The starting design is a nanobody modelled against a YdhG-like domain-containing protein from Lewinella sp. 4G2, with all three CDR loops touching the target. Every structure and binding effect here is a model prediction, and experiments might show otherwise.

Target: MLMLDQDQVLDEFYQRLPENQQVIALVLRELIHETLPEVKEKISWGSPFFNGKRNICYLWVPSKKNPNNAGELGICFNYAPDIEHGGYLDMADRTRYGCHYFNSAEEIDVEALRDILLKAWAR

Starting nanobody: DVQLVESGGGLVQAGGSLGLSCAASGTIFDYNIMGWYRQAPGKQREMVATSKSYGIPEYADSAKGRFTISRDNAKNTVYLQMNSLKPEDTAVYYCNYQGIDSGPRPVEYWGQGTQVTVSS

Here is the predicted structure of the unmutated complex.
């Protein structure tokens, strides 16, 4: 029986996050929705994805089984080479997604992310 | 990589029941979605039921009230209990595993499928 409220599924994901990761994630989530009021958010591959005509970005949450030395939480943009981001997004050895990582909510560069979000949306 | 081993398929009369099992091994992620999809002859593959490592399962309308997905996170295994089977449920059932690896990259894995045949 399909009992899912999409808001309930998303709320549960965020509520279960360790406190430091949760604070970063909620600030990013708010910024994405404020910048892109028509964006659709859903859980895909076990994490929050933010979609327009196609996926714009997703939040990546490191855990014990999937650790990351670059930060406590990341935001990854689809088709990052097609976005004019000035090097803000790190491709590492990926060809499609480019990511930026944060250790705290204070590290979030709101102006840079807002600009990248708008450019990703316009594609 | 993640490997998926499915079991439990077979032949059953209409109105009967079958339980499917899918065990995942290899590089397992804390945040994942496991689920069951099916493909009947001449049709596209469709979602039947999914189970996130957290939260409430999701079901296709055709499965609601008849099928139950459950998971054992300690064994990285999902189960699909199928009751009140109909000939229309005849299909190859595929296990699916989705997650984000440490690259990070969204990744998806499929099992080889198990045949379920429901005779009238």
């Amino acid at each position: 029986m399909l009992m899912l409220d999409q808001d309930q599924v998303l709320d549960e994901f965020y509520q279960r996050l360790p406190e430091n990761q949760q604070v970063i994630a909620l600030v990013l989530r708010e910024l994405i929705h404020e910048t892109l009021p028509e964006v659709k958010e859903k859980i895909s591959w076990g994490s929050p994805f933010f979609n327009g005509k196609r996926n714009i970005c997703y939040l990546w949450v490191p855990s014990k089984k999937n650790p990351n030395n670059a930060g406590e939480l990341g935001i990854c943009f689809n088709y990052a080479p097609d976005i004019e981001h000035g090097g803000y997004l790190d491709m590492a050895d990926r060809t499609r997604y480019g990511c930026h990582y944060f250790n705290s909510a204070e590290e979030i560069d709101v102006e840079a992310l807002r600009d990248i979000l708008l450019k990703a949306w316009a594609r | 990589d993640v490997q998926l081993v499915e079991s439990g398929g077979g032949l059953v009369q209409a109105g009967g029941s079958l339980g499917l099992s899918c065990a995942a091994s290899g590089t397992i992620f804390d945040y994942n979605i496991m689920g069951w999809y099916r493909q009947a002859p001449g049709k596209q593959r469709e979602m039947v039921a999914t189970s996130k490592s957290y939260g409430i399962p999701e079901y296709a309308d055709s499965a609601k009230g008849r099928f139950t997905i459950s998971r054992d996170n300690a064994k990285n295994t999902v189960y699909l209990q199928m009751n009140s089977l109909k000939p229309e449920d005849t299909a190859v059932y595929y296990c699916n595993y989705q997650g984000i690896d440490s690259g990070p990259r969204p990744v998806e894995y499929w099992g080889q499928g198990t045949q379920v045949t429901v005779s009238s």

Numbering runs sequentially along each chain, without an antibody scheme. In CDR1, D30 meets target S63 and K65, while Y31 rests against target F13 and V61. In CDR2, K52 lies against target V9 and I43. CDR3 sets I100, P104 and P106 on an aromatic surface formed by target W45, F49, Y58, W60 and Y97, and R105 forms a salt bridge with target D93. This design is the first baseline, meaning the best design so far.

## Round 1

What happens when D30S, Y54F and V107I are made together?

Prediction: Affinity decreases sharply, and the nanobody has no reliable pose. Serine cannot keep D30's salt bridge to target K65, and phenylalanine lacks the hydroxyl that bonds Y54 to the backbone of target G46. V107 bonds to target W45 through its own backbone. The lost polar groups may matter, but no mutation is isolated.

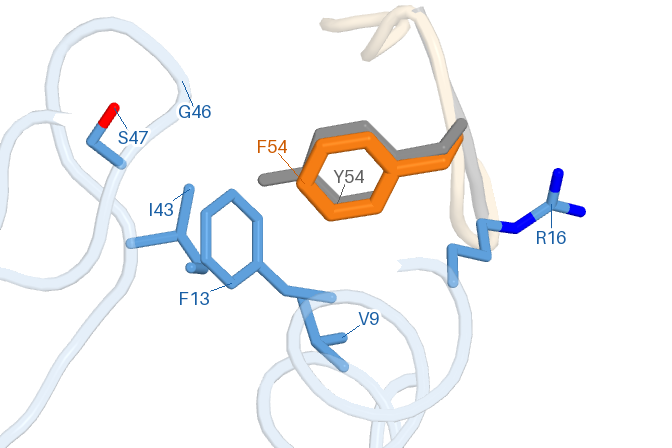
Y54F on the earlier pose near target F13, R16 and G46, with the old side chain gray, the new one orange and target residues blue. These views use one predicted model apiece and draw its polar contacts as dashes; some don't hold up in repeat predictions, and the text doesn't count them.

## Round 2

How does the starting design respond to F29Q, D101F and S102M?

Prediction: There is a large decrease in affinity, with no convincing complex. In the baseline, F29 leans on target N66, the D101 backbone bonds to target W60, and S102 only grazes the surface. Two bulkier side chains might disturb CDR3, though F29Q could also contribute.

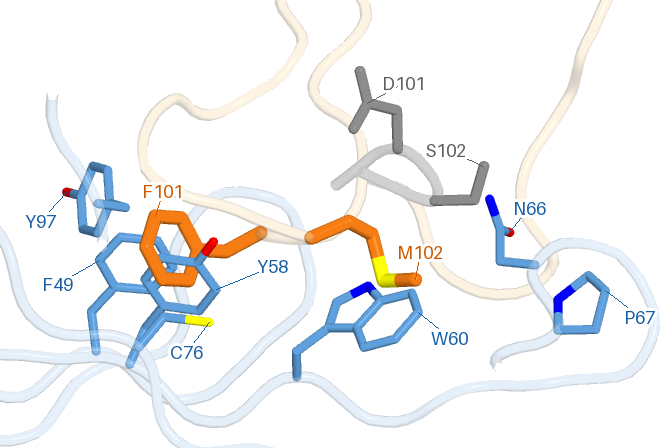
D101F and S102M overlaid on the earlier pose, near target W60, N66 and P67.

## Round 3

What does K52F do by itself?

Prediction: Affinity increases, and K52F joins the baseline. Phenylalanine keeps lysine's contacts with target V9 and I43 and adds target F13 and G46. This largely nonpolar patch probably suits a hydrophobic ring better than a charged side chain. Other contacts shift too: Y31 reaches target G46 and I100 reaches target W45, while Y54 loses its contact with target F13 and its bond to target G46.

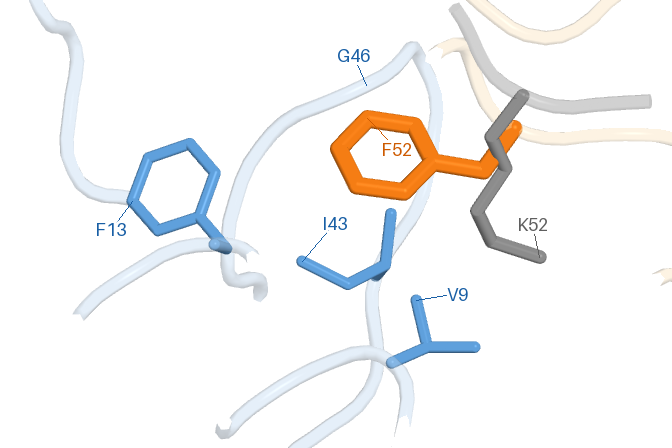
K52F among target V9, F13, I43 and G46.

## Round 4

What follows from Q98L and P106E in CDR3?

Prediction: Affinity decreases steeply, leaving the binding pose uncertain. Both original residues touch target W45, and P106 also meets target Y58. Glutamate's charge is plausibly a poor match for these rings, but its effect cannot be separated from that of Q98L.

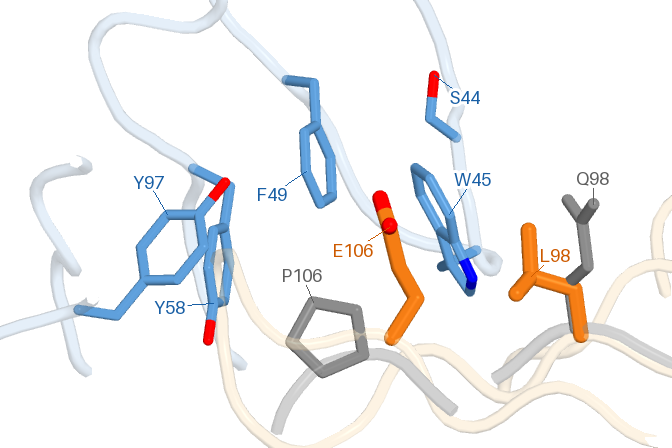
Q98L and P106E placed on the earlier pose, beside target W45, F49 and Y58.

## Round 5

How do Y31H and F52V affect binding?

Prediction: Together they greatly decrease affinity, and no dependable pose emerges. Y31 and F52 share target F13 and G46 and between them also cover target V9, I43 and V61. Smaller side chains may leave this patch poorly filled, although either mutation could be responsible.

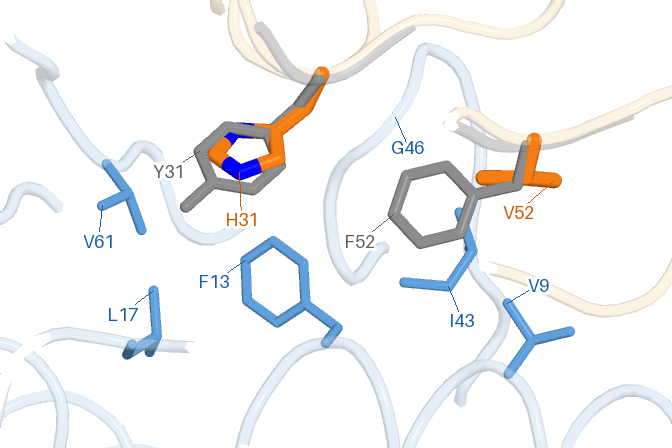
Y31H and F52V on the earlier pose, with target V9, F13, I43 and V61.

## Round 6

What if CDR3 takes D101P, R105K and P106V?

Prediction: A large decrease in affinity results, without a trustworthy pose. Proline could constrain the backbone where D101 bonds to target W60. Lysine keeps R105's charge but offers target D93 a different geometry, and valine removes P106's rigid ring beside target W45 and Y58. Any of these might unsettle the loop.

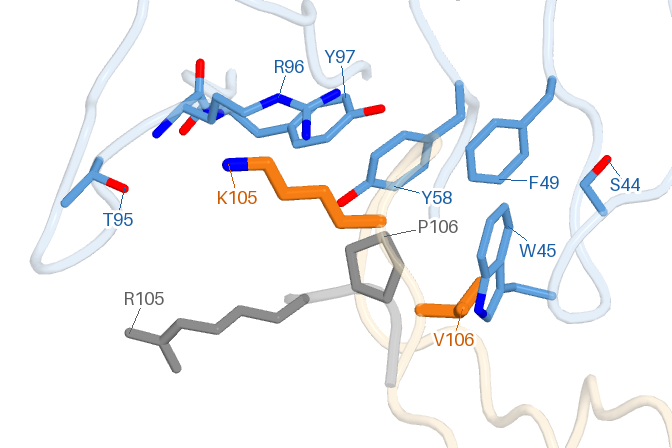
R105K and P106V overlaid on the earlier pose, near target W45, Y58 and Y97.

## Round 7

What does adding one methyl group through G99A do?

Prediction: Affinity decreases sharply, and the nanobody can no longer be placed with confidence. G99 only brushes target W45, so its contacts do not explain the result.

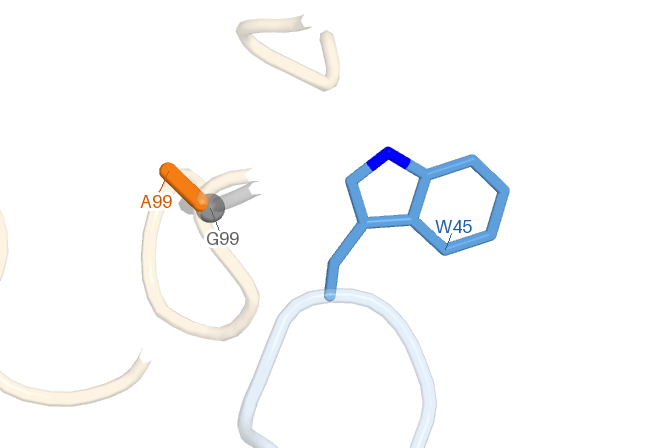
G99A on the earlier pose, next to target W45.

## Round 8

How does another glycine mutation, G103N, fare?

Prediction: It increases affinity and is carried forward. The backbone hydrogen bond to target R94 remains, while the new side chain lies against that arginine and hydrogen-bonds to both target D93 and R94. An amide can donate and accept hydrogen bonds, which likely suits this polar pair.

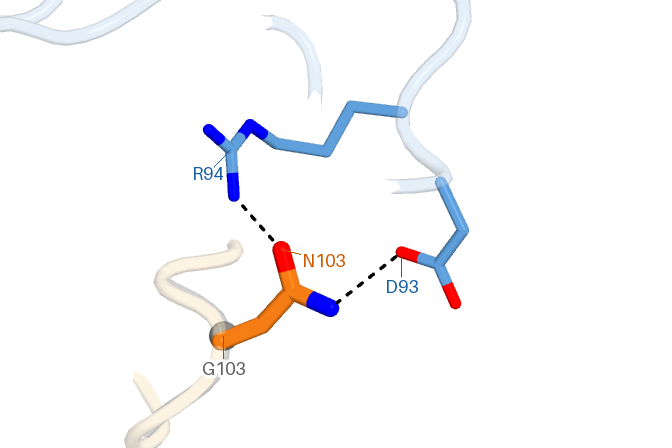
G103N beside target D93 and R94.

## Round 9

What comes of combining I33T, Y54F and I56P?

Prediction: Affinity increases, so all three enter the baseline. I33's packing along target I43 to G46 gives way to a hydrogen bond from T33 to the backbone of target G46. F54 stays against target R16, and P56 keeps the contact with target Q8 while adding target V9. These gains may outweigh F52's lost contacts with target F13 and G46, but no single mutation earns the credit. Y54F, also present in round 1, is evidently tolerated in this setting.

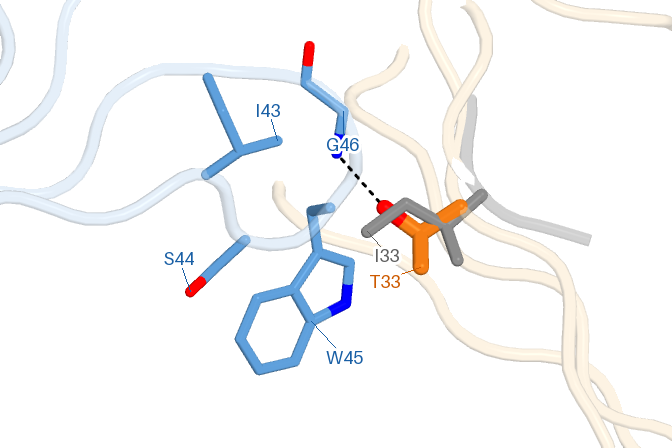
I33T alongside target I43, S44, W45 and G46.

## Round 10

What is the effect of F29S in CDR1?

Prediction: Affinity is about the same, and the baseline keeps F29. Neither side chain holds a consistent target contact here, which may explain the tolerance. Elsewhere, T33 loses its bond to target G46, while P104 gains a backbone bond to target Y58 and P106 meets target Y97.

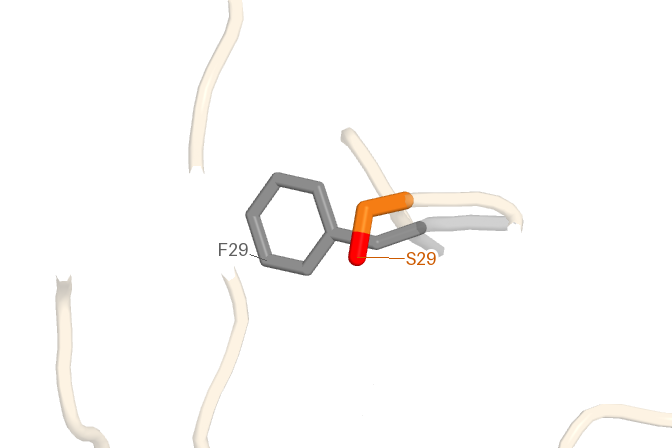
F29S, with no target residue near enough to draw.

## Round 11

What do F54I, E58L and Q98Y do together?

Prediction: They decrease affinity substantially, and the pose becomes unreliable. Isoleucine removes the ring resting on target R16, leucine cannot make E58's hydrogen bond to target Q6, and tyrosine adds bulk where Q98 meets target W45. Which matters most is unresolved.

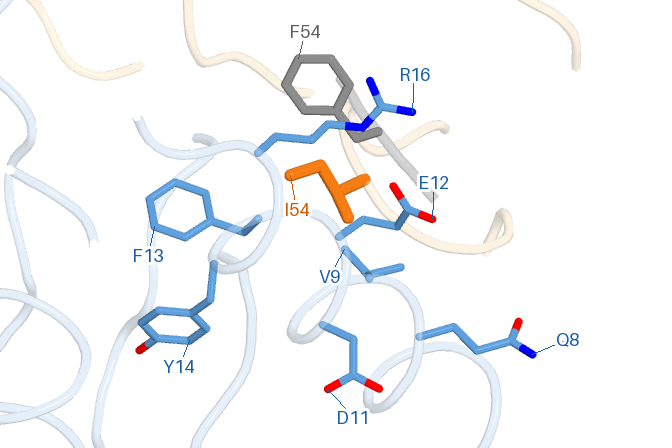
F54I placed on the earlier pose, near target E12, F13 and R16.

## Round 12

How does the baseline take F52M with R105D?

Prediction: Affinity shows a large decrease, with no well-defined complex. Aspartate puts a negative charge where R105 pairs with the negative target D93, so repulsion is a reasonable suspect. Replacing F52's ring against target V9 and I43 with flexible methionine may also carry a cost.

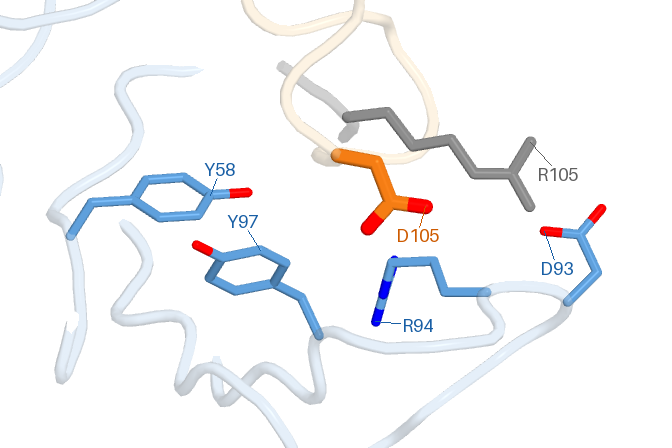
R105D with target Y58, D93, R94 and Y97.

## Round 13

What about the charge reversal E108K?

Prediction: Affinity is essentially unchanged, so E108 stays. Both side chains merely skim target W45, suggesting that charge matters little here. New contacts from D30, P104 and P106 to target K65, Y58 and Y97, respectively, bring no clear benefit.

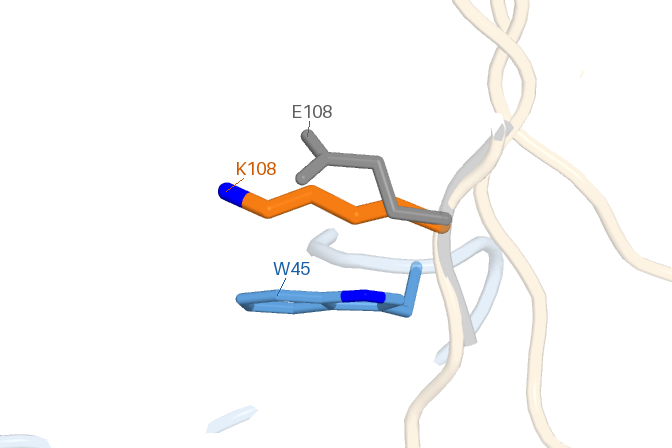
E108K near target W45.

## Round 14

What happens with G99Q and P106L?

Prediction: The pair increases affinity and joins the baseline. L106 keeps proline's contacts with target W45 and Y58 and extends to target F49 and Y97, although I100 loses touch with target F49. Q99, like glycine, hardly meets target W45, while F29 and D30 gain contacts with target K65. Leucine's fuller coverage of the aromatic surface is a plausible cause, but it is not tested alone. Q99 also shows that round 7 does not reflect a strict need for glycine.

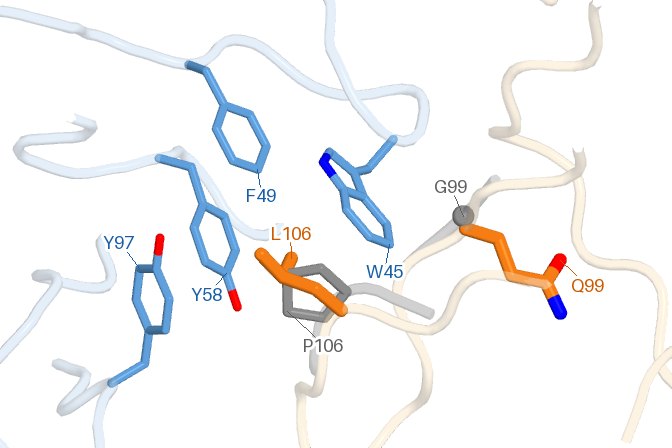
G99Q and P106L with target W45, F49, Y58 and Y97.

## Round 15

How do F52Y, G55S and N103H change things?

Prediction: Affinity decreases, and the baseline stands. Y52 keeps its packing and adds a hydrogen bond to target Q6, while S55 bonds to the backbone of target V9, a residue P56 no longer touches. H103 retains the backbone bond to target R94 but loses asparagine's side-chain bonds to target D93 and R94. That loss may outweigh the new bonds, though the three effects cannot be separated.

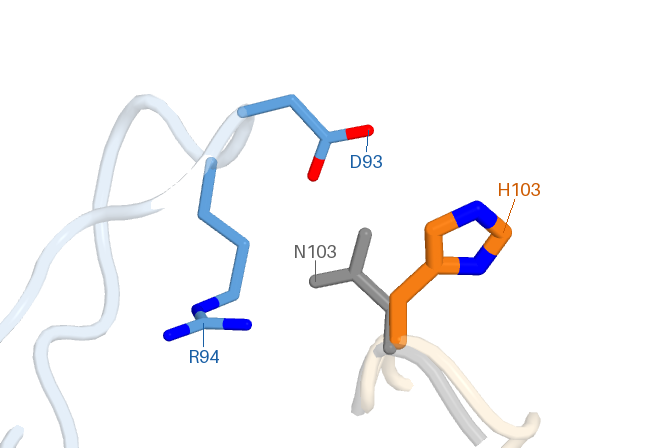
N103H beside target D93 and R94.

## What does this target want from a binder?

The best design comes from round 14 and carries I33T, K52F, Y54F, I56P, G99Q, G103N and P106L. Its predicted affinity is far above that of the start, and its interface is modelled with confidence.

Final nanobody: DVQLVESGGGLVQAGGSLGLSCAASGTIFDYNTMGWYRQAPGKQREMVATSFSFGPPEYADSAKGRFTISRDNAKNTVYLQMNSLKPEDTAVYYCNYQQIDSNPRLVEYWGQGTQVTVSS

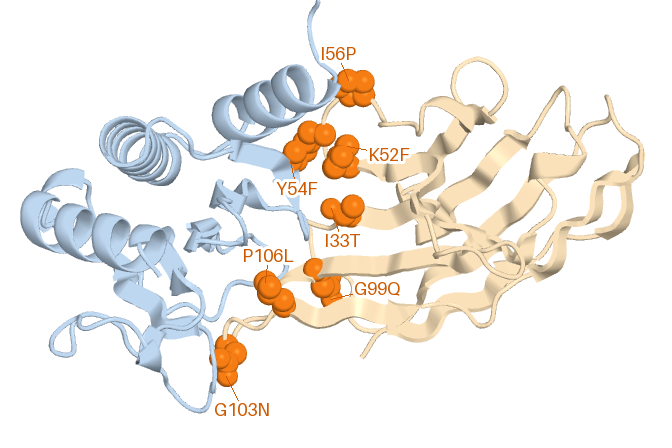
The final complex, with the target pale blue, the nanobody pale orange and side chains that differ from the start as orange spheres.

The predictions favor hydrophobic coverage of two patches. Aromatic Y31 and F52 cover target V9, F13, I43 and V61, with F54 and P56 against the adjoining helix surface. In CDR3, I100, P104 and L106 cover the target's aromatic surface, with Q98 against target W45.

Around these patches, they favor well-matched polar groups: D30 at target S63 to K65, T33 at the backbone of target G46, and the amide of N103 and positive charge of R105 at target D93 and R94. F52 and N103 have the clearest support, since each increases predicted affinity alone. Positions 29 and 108 tolerate the mutations tried.

The predictions disfavor alanine at nanobody position 99. Less certainly, because the evidence comes from combined mutations, they argue against negative charge at 105 or 106, smaller side chains at 31 and 52, and replacing D30, Q98, D101 or N103.